# Fitting a minibinder to a helical face of sigma-70

The surface this binder covers is mostly helical, with aromatic and aliphatic side chains in the middle and charged and polar ones around them. It belongs to RNA polymerase subunit sigma-70 from unclassified Candidatus Latescibacteria, and the sequence may represent just one domain. All structures and binding verdicts here come from prediction, not measurement.

Target: MTISKDDRETFERMVDKYEKPIFNVVFRMVNDYEDAMDITQTTFVKAYENLHRYDPTHKFFSWLYKIAVNESLNHINKRKRSARLNRDFALGQKTPDEYFTQSETAEQIQDGLMALKFDYRVVVILRHFLSFSYREISEILGIPEKTTKSRLYTGRQQLRDVLVRQGYAR

Starting binder, 81 residues: MSEEVEDFVEKILEKATPEERELVEKIRELAAEKIEKGEMSESQAAAMFYRIQLRLRAARQFGGSAALIRYLKKVIRSLEA

Here is the predicted structure of the unmutated complex.
Amino acid sequence: MTISKDDRETFERMVDKYEKPIFNVVFRMVNDYEDAMDITQTTFVKAYENLHRYDPTHKFFSWLYKIAVNESLNHINKRKRSARLNRDFALGQKTPDEYFTQSETAEQIQDGLMALKFDYRVVVILRHFLSFSYREISEILGIPEKTTKSRLYTGRQQLRDVLVRQGYAR
Amino acid sequence: MSEEVEDFVEKILEKATPEERELVEKIRELAAEKIEKGEMSESQAAAMFYRIQLRLRAARQFGGSAALIRYLKKVIRSLEA
């Protein structure tokens, strides 16, 4: 329950190291600046609250990214339920600040990512935007490496098909 | 309140603007009342203030002081309900 002052300071250094990468993966998954900020903060709060449950036989980044992915999925599921009830769909909120300045091509790819089912979207993001190895992705998602490879193959194909259909690629 | 909560509050107040400080002090007062009534645990208060600390860090790094003010007011409304 209570974490010592020294452990809190050590955890803050981990926040410094991982806050930006976590935000980037979350933003790619949910495509909304304010939602991504909230999910990122929830991720670190949950990591802090559950630090005593962290298994040091696994890499800390795998544990932290697993929390971030789970929180992103929870958010997406909550948004789907709210959209059904309210009829209005929340559109992705693009911030005008420079934190996520994107080219037209990057915006096209991001739109394509949002058309993928979550299981495919997440592996494509982790592999191609965060440069994780198949093994690292498997650790983060808790799935076998052959599943990671299969989902990446299918996910890349589906992304290409979506981009072609939307007129962004051939 | 616990040492953990007070450490988070201290770090918040070190970088808070006067307006943000006023709101955070109000949140601190409301949280203390909730803890006394048994409506909030020390652990829940710590998580709340840590989230506020993270929001403040983002506001200083990326801008968004107005968004931080709105967030703090939302927390106050939640605690007053």

The binder meets the target through its first and third helices. Each mutant is made from, and compared with, the best design so far, called the incumbent.

## 1. Y50F

With Y50F, the binder is more likely to bind, by the model. Y50, on helix 3, lies against target F11, V45 and Y48; phenylalanine keeps these neighbors and adds F44. Such a greasy patch probably suits a ring with no hydroxyl to bury. Binder R55 and F62 lose their packing on target Q41 and K20, respectively, but F50 is carried forward.

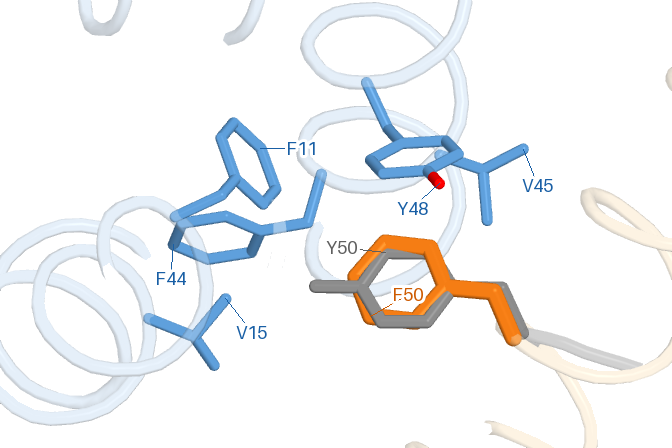
Y50F beside target F11, F44, V45 and Y48, with the old side chain gray, the new one orange and the target's residues blue. Here and below, any dashes link polar atoms that lie close in one sampled model; the text goes by what most predictions agree on, which may be fewer bonds.

## 2. Q53K and R57N

Q53K with R57N, both on helix 3, gives a large predicted loss. K53 forms a salt bridge with target E12, which glutamine only grazed, but the short, neutral N57 gives up arginine's bridges to target D16 and E19. Binder R51 also loses its hydrogen bond to target T42. The lost bridges are a plausible cause, though neither mutation is tested alone.

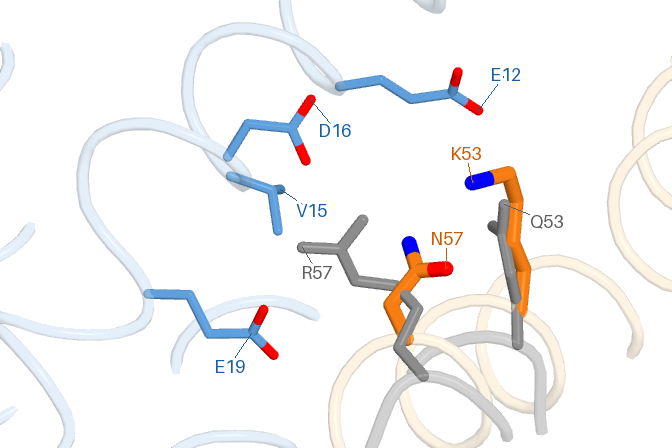
Q53K and R57N with target E12, V15, D16 and E19.

## 3. E3F and K11H

On helix 1, E3F and K11H are predicted to destabilize the complex severely. E3 only brushed the target, and F3 finds no stable partner. H11, shorter than lysine and mostly uncharged, drops the salt bridge to target E12. The binder shifts, making some new contacts while its E4 and F8 let go of target Y48, so the damage seems to spread along the helix.

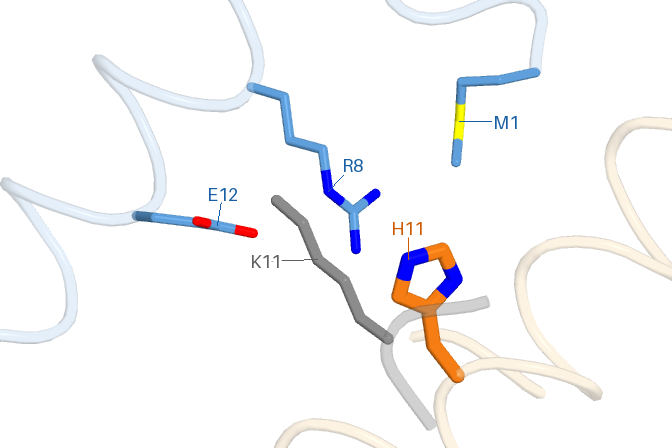
K11H with target M1, R8 and E12.

## 4. F8I and R57N

Combining F8I with R57N makes the modelled interaction much weaker, and the binder can no longer be placed reliably. Its F8 had rested on target R8 and Y48, where a branched isoleucine may be a poor substitute for a flat ring. R57's links to target D16 and E19 are sacrificed too, so the blame cannot be divided.

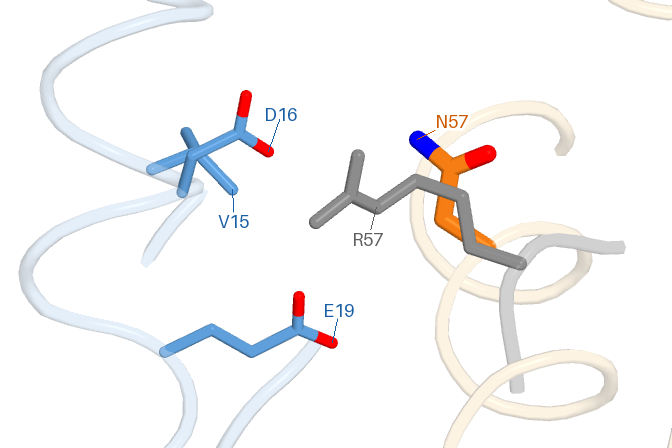
R57N with target V15, D16 and E19.

## 5. R51A and Q53D

The R51A, Q53D mutant is far less likely to bind, by the model, and has no trustworthy docked position. In the incumbent, R51 on helix 3 lies across target T42 and V45 and hydrogen-bonds to T42, which alanine's methyl cannot do. D53 would also put an acid near target E12. Either could hurt.

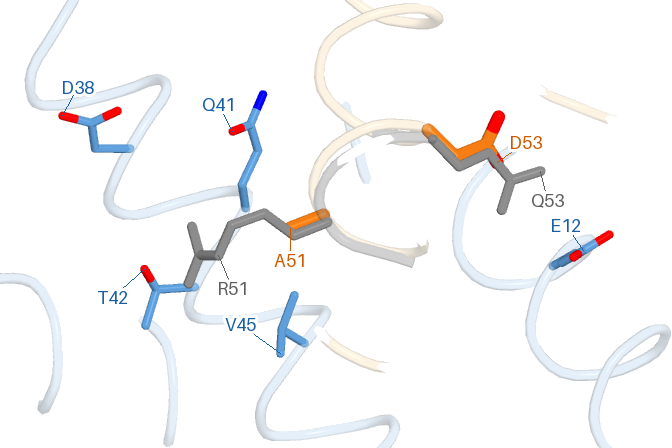
R51A and Q53D with target E12, D38, Q41, T42 and V45.

## 6. R55V

R55V brings a predicted loss. The arginine reaches from helix 3 to form a salt bridge with target D38 and a hydrogen bond with Q41, whereas valine only skims Q41. This polar spot appears to favor a long, positive side chain.

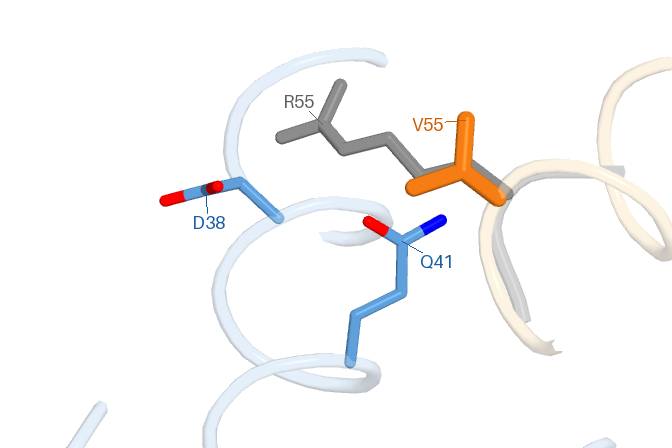
R55V with target D38 and Q41.

## 7. L54Q

L54Q is predicted to destabilize the complex greatly, leaving its arrangement uncertain. L54, on helix 3, packs against target Q41, with hydrophobic V15, F44 and V45 nearby. Glutamine is about the same size, so the likely trouble is putting a polar amide in these largely nonpolar surroundings.

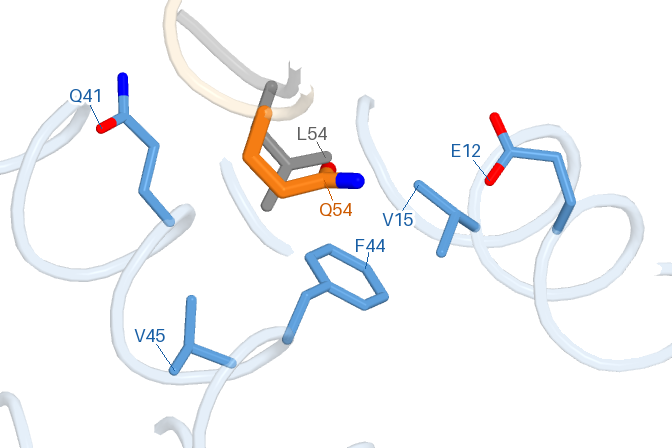
L54Q with target E12, V15, Q41, F44 and V45.

## 8. R51F

With R51F alone, the modelled interaction gets much weaker and no dependable binding mode emerges. Phenylalanine has bulk to offer target T42 and V45, but cannot replace the hydrogen bond to T42. Arginine's flexible stem and polar tip probably fit here in a way a rigid ring cannot.

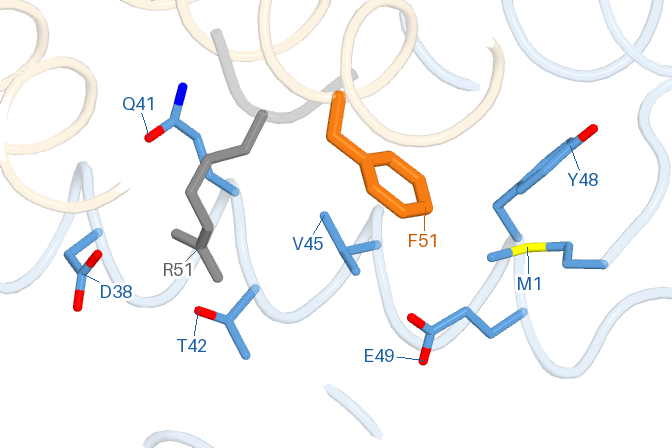
R51F with target D38, Q41, T42 and V45.

## 9. F50M and R57W

A large predicted loss follows F50M plus R57W, and the binder's placement becomes doubtful. Methionine removes the ring that sat among target F11, F44, V45 and Y48, while tryptophan has no charge for target D16 and E19. With a hydrophobic contact and a charged one altered together, their separate costs are unknown.

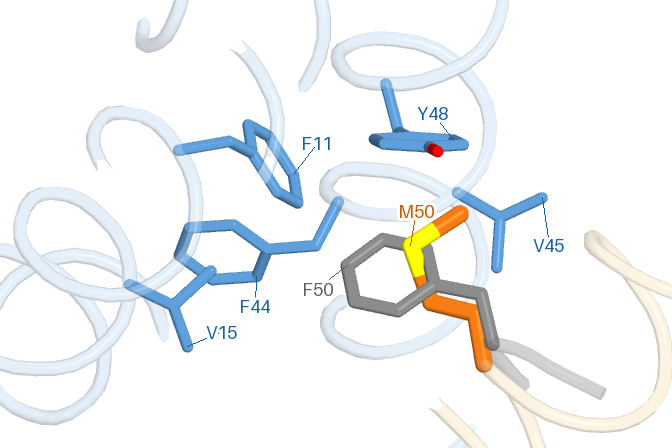
F50M with target F11, V15, F44, V45 and Y48.

## 10. E4M and K11E

E4M and K11E make binding far less likely, by the model, with no convincing complex to inspect. Binder E4 had leaned on target R8 and accepted a hydrogen bond from Y48, a role methionine fills poorly. K11E reverses the charge facing target E12, presumably turning attraction into repulsion.

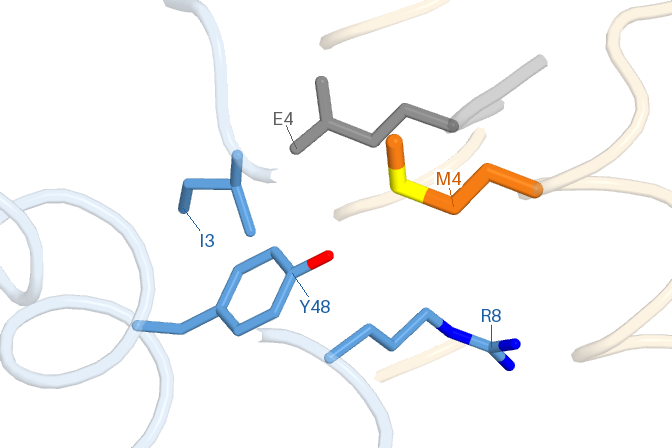
E4M with target I3, R8 and Y48.

## 11. R55K and F62Q

R55K together with F62Q yields a large predicted gain. Lysine preserves the salt bridge to target D38 and the hydrogen bond to Q41, and also packs against Q41. Further along helix 3, F62 had only glancing contact with target Y33, M37, E98 and Y99; glutamine hydrogen-bonds to Y33. Replacing a loosely held ring with a polar partner may help, but the credit belongs to the pair. Both enter the incumbent.

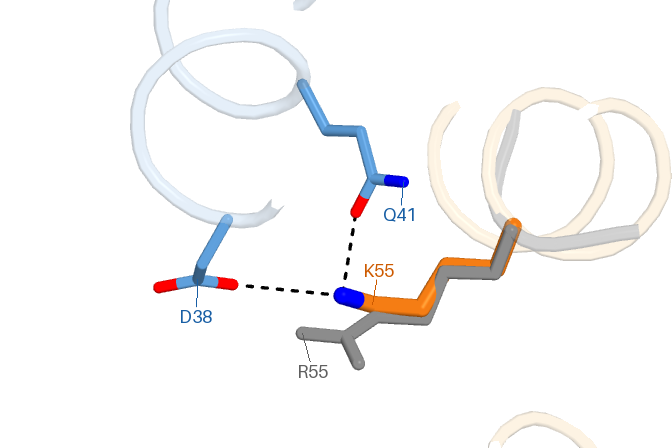
R55K with target D38 and Q41.

## 12. L54M and K55E

The modelled interaction gets far weaker with L54M and K55E. M54 actually packs more widely than leucine, reaching target V15 and F44 as well as Q41. E55, however, loses the bonds to D38 and Q41 and brings like charges together. Binder R51 picks up a bridge to D38 and releases T42. The charge reversal is the likelier culprit, in keeping with R55V, although methionine is not cleared.

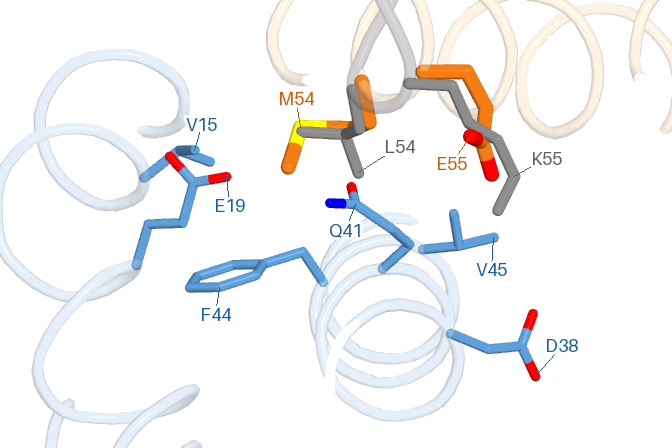
L54M and K55E with target V15, D38, Q41 and F44.

## 13. R51W and K55L

Pairing R51W with K55L is predicted to destabilize the complex badly, and no reliable pose is found. Two basic residues that served target T42, D38 and Q41 become hydrophobic. This agrees with the separate losses for R51F and R55V, suggesting that nonpolar bulk cannot stand in for these polar contacts.

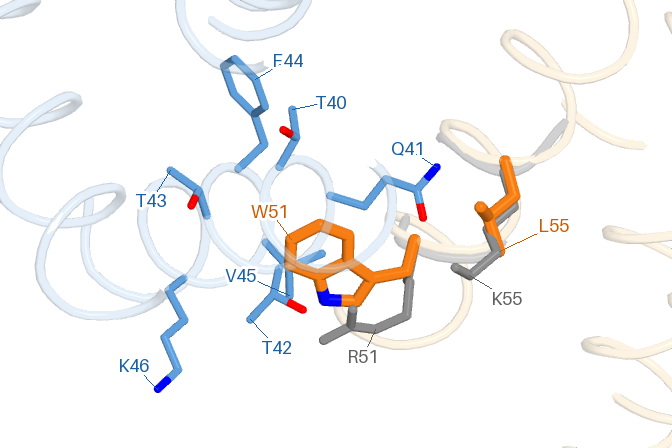
R51W and K55L, laid onto the incumbent's pose, with target Q41, T42 and V45.

## 14. F50Y

Reverting with F50Y produces a large predicted loss. Tyrosine still contacts target F11, V45 and Y48, but the packing on F44 disappears, mirroring the first mutant. The hydroxyl again seems unwelcome. The contacts do not explain why the effect is larger in this background.

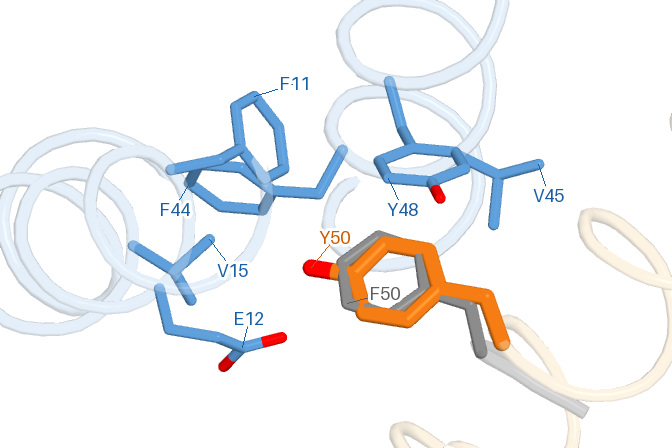
F50Y with target F11, F44, V45 and Y48.

## 15. S43K and A46V

S43K and A46V, on helix 3, are predicted to stabilize the complex. Neither original residue had a persistent target contact. V46 now packs on target Y48, while K43 just brushes M1. Extra nonpolar cover for Y48 is the more obvious explanation, but the mutations are only seen together, and both are kept.

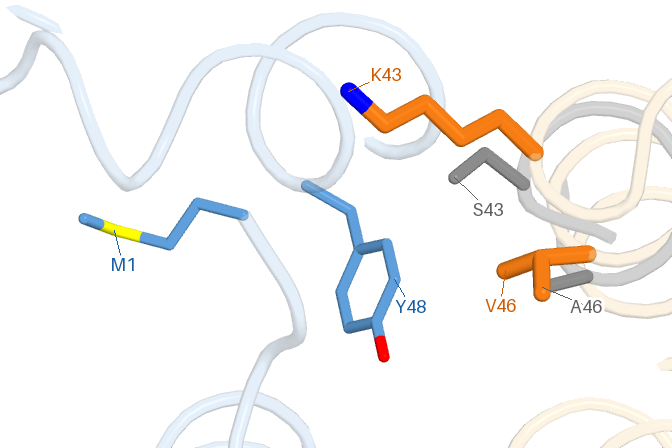
S43K and A46V with target M1 and Y48.

## 16. A47R and L54K

Introducing A47R and L54K leaves the binder much less likely to bind, by the model, and without a credible pose. A47 lay just within reach of target V45 and E49, where arginine may be too bulky. K54 puts a charge where leucine packed on target Q41, plausibly repeating the polarity problem of L54Q.

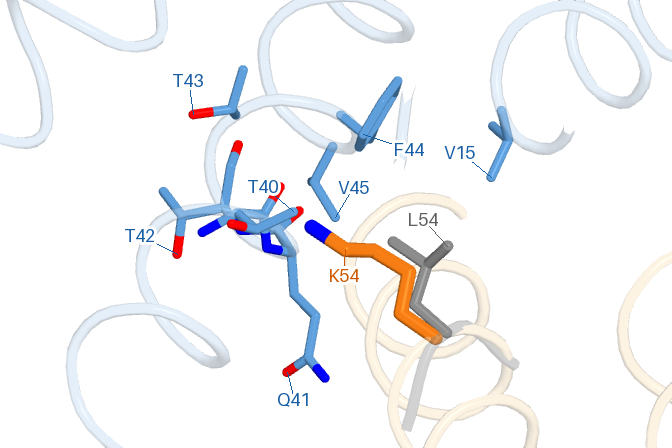
L54K, laid onto the incumbent's pose, with target V15, Q41, F44 and V45.

## The final design

The best design overall is mutant 15, carrying S43K, A46V, Y50F, R55K and F62Q. Its interface is modelled with confidence, and it is predicted to be far more likely to bind than the starting design.

Final binder: MSEEVEDFVEKILEKATPEERELVEKIRELAAEKIEKGEMSEKQAVAMFFRIQLKLRAARQQGGSAALIRYLKKVIRSLEA

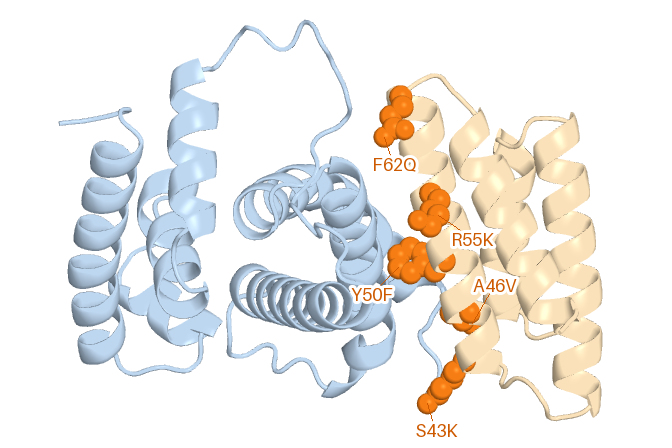
The whole final complex, with the target pale blue, the binder pale orange and side chains that differ from the start as orange spheres.

## What this target wants

The predictions favor a nonpolar center on helix 3: phenylalanine at binder position 50 against target F11, F44, V45 and Y48, and leucine at 54 against Q41. Beside it, they favor arginine at 51 for target T42 and V45, and a long basic residue at 55 for D38 and Q41. Single mutations support these four choices.

The remaining evidence comes from pairs. It favors keeping binder R57 opposite target D16 and E19, binder K11 opposite E12, and binder E4 and F8 against R8 and Y48. Binder V46 on target Y48 and Q62 on Y33 each arrive in a predicted gain. Binder D7 bridges to target R8 but is never varied.

The predictions argue against a hydroxyl on the ring at 50, polar or charged residues at 54, hydrophobic replacements at 51 and 55, and acids facing the target's own acids.